# Mutating a minibinder against acylphosphatase

The starting design is a 71-residue minibinder, an N-terminal loop followed by two helices, set against an acylphosphatase from Prolixibacteraceae.

Target sequence: MVQYEIRVTGRVQGVGFRYYVQQQAKLLNVTGWVRNTVDGGVMVLAQGPEPAVKTLVDYLWVGPPLSLVKSVHHTELHVIESYTHFEVR

Starting design: NPEDDDAGNDPKSRFIARREMEFERGMMPKFQALVASMAGKSGEEKSATLREFARVQKAEFRRRLAEALRQ

Predicted starting complex, target first:
């Protein structure tokens, strides 16, 4: 079990990105949350098996068709609490 | 982002949203195969490959959408 904090930059707000992330996370059985940031990006907290969380990171590079992803960066965090679902914040 | 997107309920906006969904559905198997083919590659190699895949797919989507809107 790992927990990643993931930051996505680009044209990623107003293009269905958070919904896209939630749908991919559900298919991968990854829990956590996704939110827009005030600087125009998207932040994801992803918790799950390392292969699944790494696959989710790969999905973030693609994004929904009208998005334009410029960068995806992640940092592994210590797991302090468990999430039971993946929510849009 | 369904809650934050004001995509509109007009027929053109719904048409575009449906075309997005259909294109994403057709793209996903290609994406999954690409990810599987990159097992063992470095993070930088993966990032470059995925960025190029996304660029090509989104250019194709925009081309198809423009054609569909002209008809």
């Amino acid at each position: 079990m790992v927990q990643y904090e993931i930051r996505v930059t680009g044209r990623v707000q107003g293009v269905g990105f958070r919904y896209y992330v939630q749908q991919q996370a559900k298919l991968l059985n990854v829990t956590g949350w996704v939110r827009n940031t005030v600087d125009g990006g998207v932040m994801v907290l992803a918790q799950g098996p390392e292969p699944a969380v790494k696959t989710l990171v790969d999905y973030l590079w693609v994004g929904p068709p009208l998005s334009l992803v410029k960068s995806v960066h992640h940092t592994e965090l210590h797991v302090i609490e468990s999430y039971t679902h993946f929510e849009v914040r | 982002n369904p809650e934050d997107d004001d995509a509109g309920n007009d027929p053109k906006s719904r048409f575009i949203a449906r075309r997005e969904m259909e294109f994403e559905r057709g793209m996903m198997p290609k994406f999954q195969a690409l990810v599987a083919s990159m097992a063992g590659k470095s993070g930088e190699e993966k990032s470059a490959t995925l960025r190029e895949f996304a660029r090509v797919q989104k250019a194709e989507f925009r081309r198809r959408l423009a054609e569909a809107l002209r008809q």

The binder's helices lie across a target helix bearing D58, Y59, W61 and V62, and across the following loop, which presents P65, L66 and S67. The binder's N-terminal loop reaches target R18. All structures and outcomes here are computed, not measured by experiment.

Each mutant is made from the best design so far and compared with it. Its mutations are carried forward only if predicted binding improves.

## D4W

Binder D4, in the N-terminal loop, forms a salt bridge with target R18. How is binding affected by D4W?

Prediction: It isn't, really. The tryptophan rests on target Y19, and binder A54 gains contact with target V62. The new packing may offset the lost charge pair.

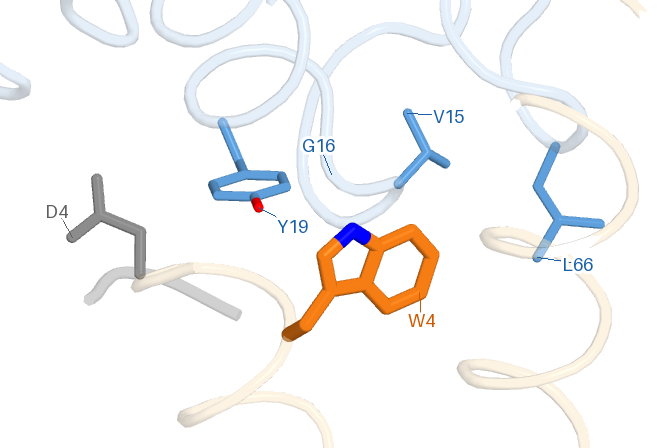
D4W with target V15, G16, Y19 and L66, the old binder laid onto the new pose; in close-ups the old side chain is gray, the new one orange and target residues blue. Dashes in these pictures mark polar contacts in a single prediction; the discussion ignores those that don't recur across predictions.

## K58A and F61V

In helix 2, binder K58 hydrogen-bonds to the backbone of target V62 and S67 and to the S67 side chain. Binder F61 lies against target P65 and L66. Does binding rise after K58A and F61V?

Prediction: No, it falls. The mutant cannot be placed reliably on the target. Shorter side chains probably give up hydrogen bonds and nonpolar contact, but neither mutation's share is known.

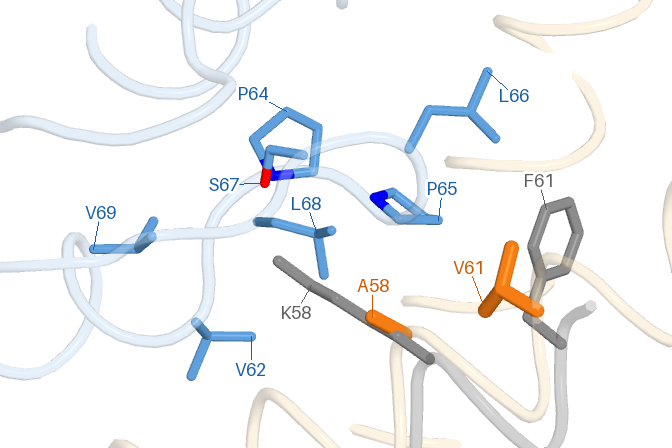
K58A and F61V with target V62 and P64 through V69.

## R51N

Binder R51, in helix 2, leans on target W61. What is the impact of R51N on binding strength?

Prediction: Binding strength is essentially unaffected. The new pose is uncertain, though the result suggests that arginine's contact with this ring is dispensable.

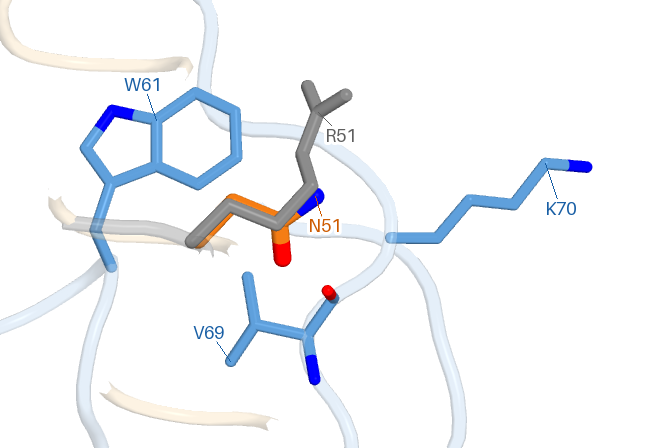
R51N with target W61, V69 and K70.

## E24H

Binder E24, in helix 1, touches target Y20. How is binding affected by E24H?

Prediction: Hardly at all. There is no dependable pose from which to read the histidine's contacts, but a negative charge seems unnecessary here.

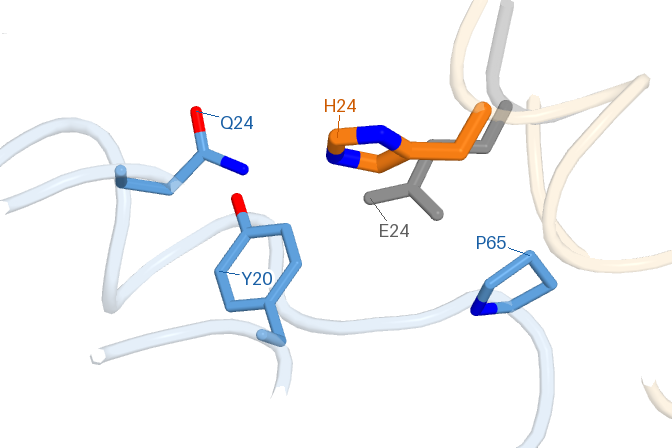
E24H with target Y20, Q24 and P65.

## D6Y

Binder D6, in the N-terminal loop, makes no consistent contact with the target. Does binding rise after D6Y?

Prediction: Yes, it rises, and D6Y is carried forward. The tyrosine settles against target V15, G16 and L66. The pose shifts, binder D5 gains backbone-to-backbone hydrogen bonds with target V15 and G16, and binder F31 leaves target D58. The ring probably anchors the loop on a nonpolar patch that suits aspartate poorly.

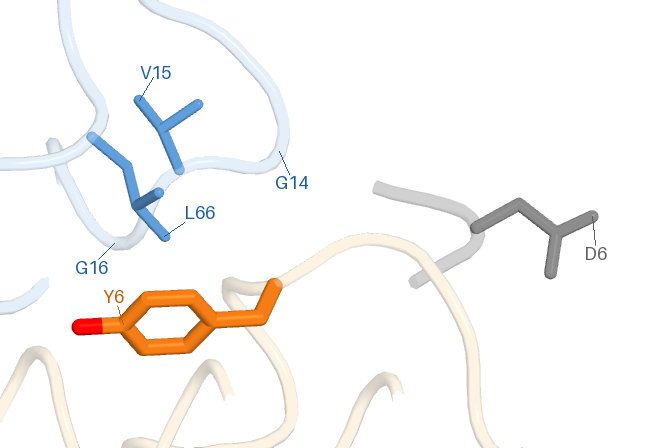
D6Y with target G14, V15, G16 and L66, the old binder laid onto the new pose.

## D5S and E20Y

Binder loop residue D5 now also hydrogen-bonds to the backbone of target F17, R18 and Y19 and forms a salt bridge with R18. Binder E20, in helix 1, lies against target P65 and L66. What is the impact of D5S and E20Y on binding strength?

Prediction: Binding strength decreases sharply, and no reliable pose emerges. Serine may fail to sustain the aspartate's polar network, and tyrosine may crowd the target loop. Either or both could be responsible.

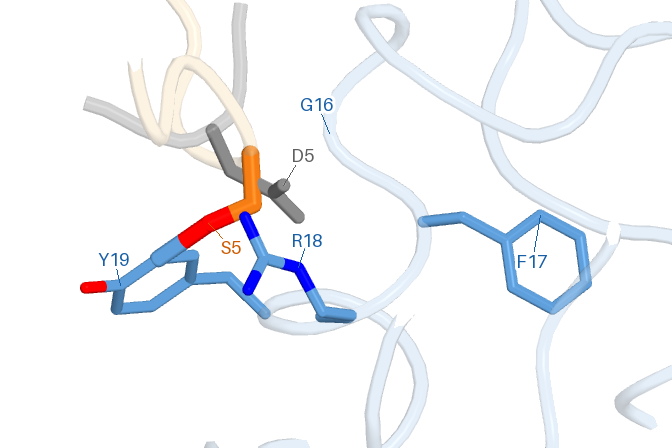
D5S with target G16, F17, R18 and Y19.

## L50H

Binder L50, in helix 2, sits against target D58 and V62. How is binding affected by L50H?

Prediction: Negatively. Histidine keeps the contact with target D58 but not V62, and binder V35 loses touch with target Y59. A polar ring likely fits this partly hydrophobic surface less well than leucine.

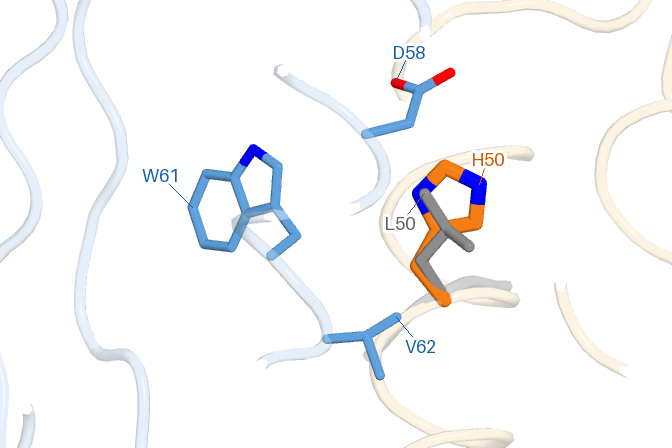
L50H with target D58, W61 and V62.

## E20L

Binder E20 meets target P65 and L66 from helix 1. Does binding rise after E20L?

Prediction: No, it falls steeply. The pose is too uncertain for contacts to explain why. Hydrophobicity alone is evidently not enough beside these nonpolar residues, and leucine's branched end may be too bulky.

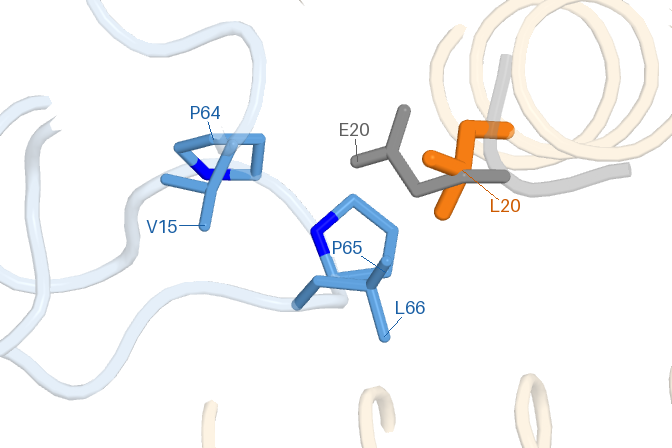
E20L with target V15, P64, P65 and L66.

## E20A and G43E

Binder E20 touches target P65 and L66, while binder G43, in helix 2, has no regular partner on the target. What is the impact of E20A and G43E on binding strength?

Prediction: Binding strength increases greatly, and both mutations join the best design so far. Alanine still touches target P65 and L66, binder E43 makes no lasting contact, and binder Q32 now reaches target Y59. A small side chain at binder position 20 plausibly lets helix 1 fit more closely, although neither mutation is tested alone.

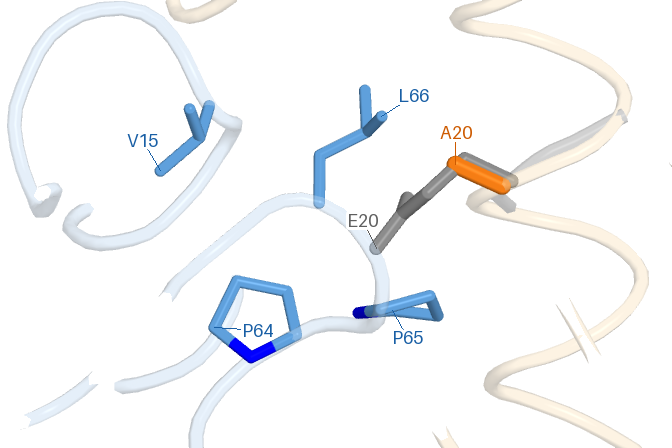
E20A with target V15, P64, P65 and L66.

## Q32L

Binder Q32, in helix 1, rests on target Y59. How is binding affected by Q32L?

Prediction: It isn't, really. Leucine meets target L27 instead, and binder M27 and F31 pick up contacts. Meanwhile binder M28 and V35 leave target Y59, and binder K46 loses its salt bridge with target D58. Gains and losses appear to cancel.

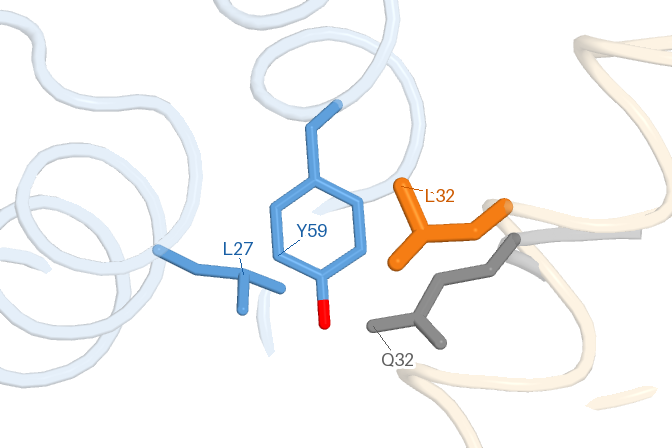
Q32L with target L27 and Y59.

## Y6K

Binder loop residue Y6 covers target V15, G16 and L66. Does binding rise after Y6K?

Prediction: No, it falls a long way. Lysine finds no stable hold on the target, although binder S47 gains contact with target W61. A flexible, charged chain seems a poor substitute for a ring on this patch.

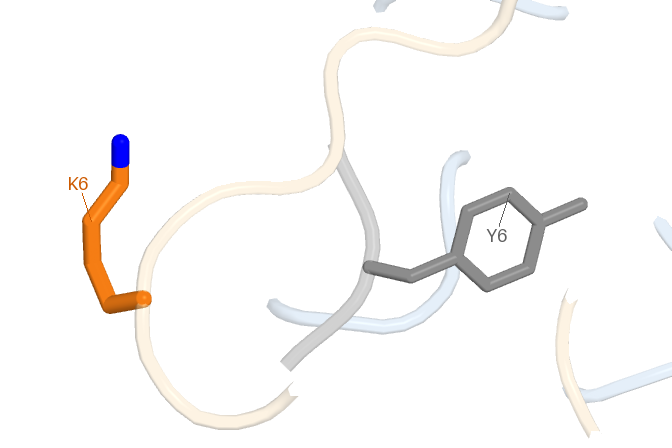
Y6K, the old binder laid onto the new pose, with no target residue close enough to draw.

## Y6N

Binder Y6, on target V15, G16 and L66, is next replaced by a smaller, neutral amide. What is the impact of Y6N on binding strength?

Prediction: Binding strength decreases greatly. Asparagine hydrogen-bonds to the backbone of target G16, and binder S47 again meets target W61. The polar bond apparently cannot replace the surface that the ring buries.

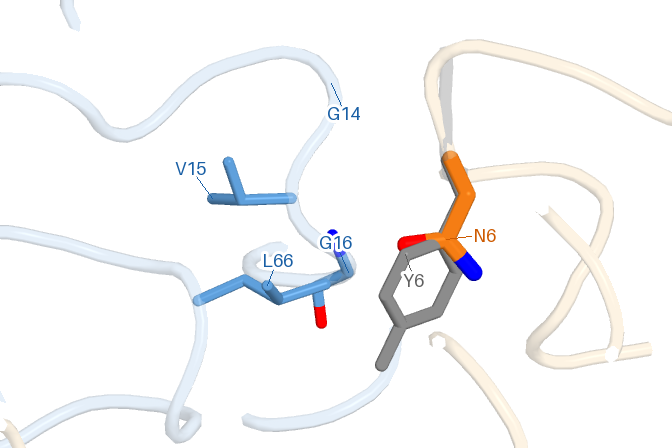
Y6N with target G14, V15, G16 and L66.

## F31L

Binder F31, in helix 1, presses against target Y59 and V62. How is binding affected by F31L?

Prediction: Positively, and F31L is carried forward. Leucine keeps both partners, while binder M28 gains target Y20 and binder S47 gains target W61. Replacing the rigid ring with an aliphatic chain may let the surrounding residues seat better.

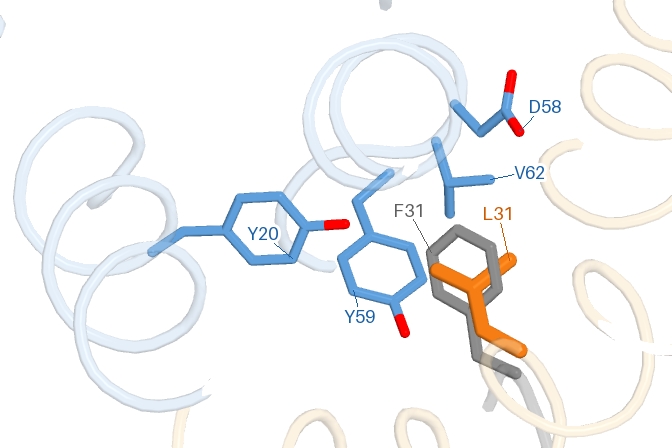
F31L with target Y20, D58, Y59 and V62.

## A7E and M28F

Binder loop residue A7 shares a backbone hydrogen bond with target G14. Binder M28, in helix 1, touches target Y20, Q24 and Y59. Does binding rise after A7E and M28F?

Prediction: No, it stays about level. Glutamate keeps the backbone bond, which needs no particular side chain, and also lies against target G14. Phenylalanine trades target Y20 for L27 and retains the other partners. Together these look like an even exchange.

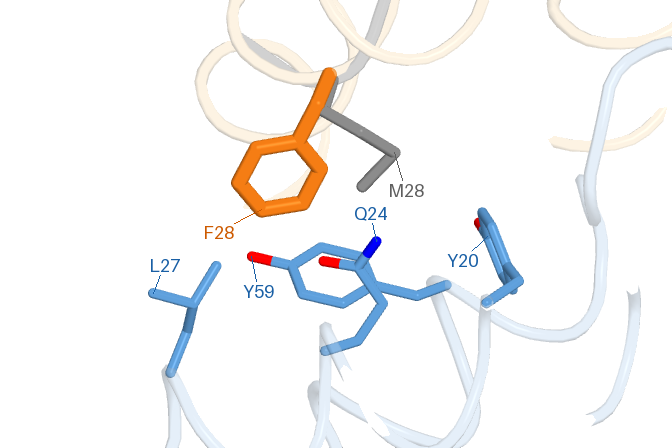
M28F with target Y20, Q24, L27 and Y59.

## L31M

Binder L31 contacts target Y59 and V62 from helix 1. What is the impact of L31M on binding strength?

Prediction: Binding strength is about the same. Methionine keeps both contacts and adds target Y20, while binder M28 loses target Y20 and Y59. Binder E43 moves from beside the like-charged target D58 to hydrogen-bond with target H74. Either aliphatic side chain seems to suit this site.

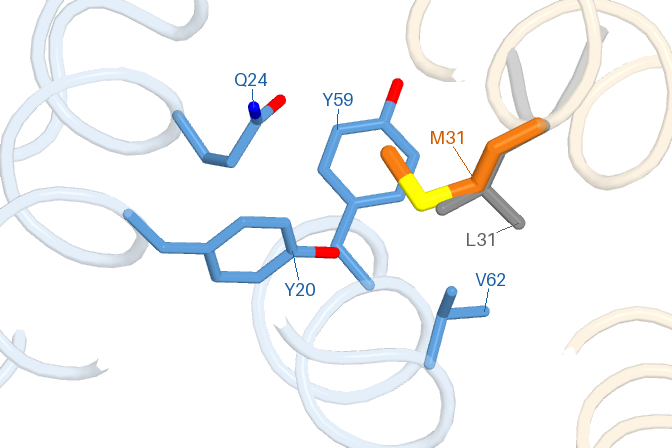
L31M with target Y20, Q24, Y59 and V62.

## A20K and F61Y

Binder A20 in helix 1 and F61 in helix 2 both lie against target P65 and L66. How is binding affected by A20K and F61Y?

Prediction: Very negatively. Both new residues keep those partners, and binder K58 adds a hydrogen bond to the backbone of target P64. However, binder D5 loses its hydrogen bonds with target V15, G16 and F17. Added bulk may dislodge the binder's loop, though the two mutations' effects cannot be separated.

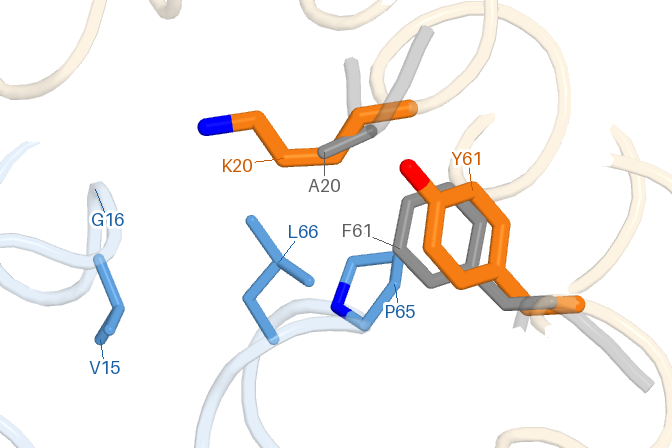
A20K and F61Y with target V15, G16, P65 and L66.

## P2E and S47A

Binder P2, in the loop, touches target Y19, and binder S47, in helix 2, touches target W61. Does binding rise after P2E and S47A?

Prediction: No, it stays roughly flat. Both contacts persist, and binder E43 is no longer near target D58. These positions seem to tolerate different side chains.

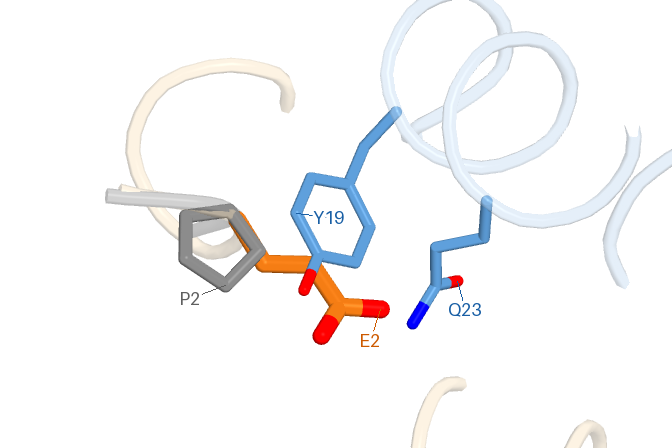
P2E with target Y19 and Q23.

## K46R

Binder K46, in helix 2, forms a salt bridge with target D58. What is the impact of K46R on binding strength?

Prediction: Binding strength is practically unaffected. Arginine preserves the bridge, so either positive residue appears to serve. Binder E43 again moves away from target D58, with no evident benefit.

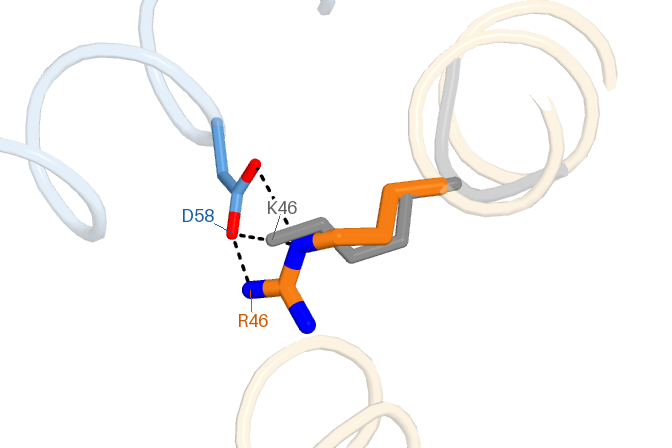
K46R with target D58.

## Y6F

Binder loop residue Y6 rests on target V15, G16 and L66. How is binding affected by Y6F, which removes its hydroxyl?

Prediction: It isn't, really. Phenylalanine covers the same residues, and binder E43 drifts from target D58 here too. The ring, rather than the hydroxyl, probably does the work.

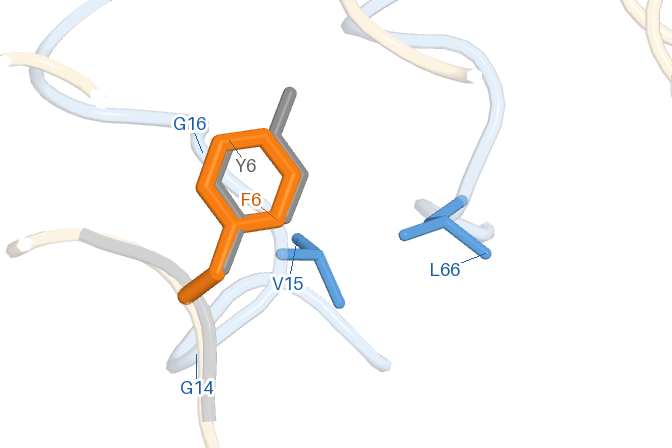
Y6F with target G14, V15, G16 and L66.

## The final design

The overall best design carries D6Y, E20A, F31L and G43E. It is predicted to bind far better than the starting design, and its interface is modelled with confidence.

Final sequence: NPEDDYAGNDPKSRFIARRAMEFERGMMPKLQALVASMAGKSEEEKSATLREFARVQKAEFRRRLAEALRQ

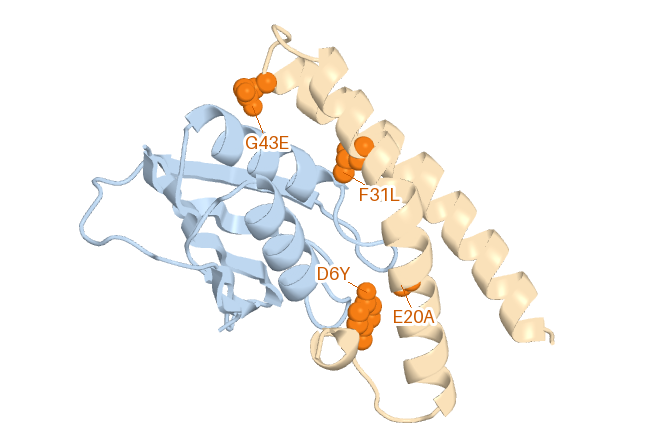
The whole final complex, target pale blue and binder pale orange, with side chains that differ from the start as orange spheres.

## What does this target want from a binder?

In the binder's loop, the predictions favor an aromatic ring at position 6 to cover target V15, G16 and L66. Tyrosine and phenylalanine both serve, whereas aspartate, lysine and asparagine do worse. Next to it, binder D5 engages the target backbone from V15 to Y19 and pairs with target R18. That network looks worth preserving, although no mutant tests it alone.

Against target P65 and L66, the predictions favor alanine at binder position 20, a change seen only together with G43E. Leucine there is strongly disfavored, as are the double mutants containing tyrosine or lysine, so bulk is best avoided. Binder K58 and F61 supply hydrogen bonds and nonpolar contact to the same target loop, and shortening both weakens predicted binding.

Along the target helix bearing D58, Y59 and V62, the predictions favor aliphatic side chains: leucine or methionine over phenylalanine at binder position 31, and leucine over histidine at position 50. Binder positions 2, 4, 7, 24, 28, 32, 46, 47 and 51 accept the substitutions tried with little predicted change. The favored binder has a ring at 6, a small residue at 20 and aliphatic packing at 31 and 50, with the hydrogen bonds of D5 and K58 intact.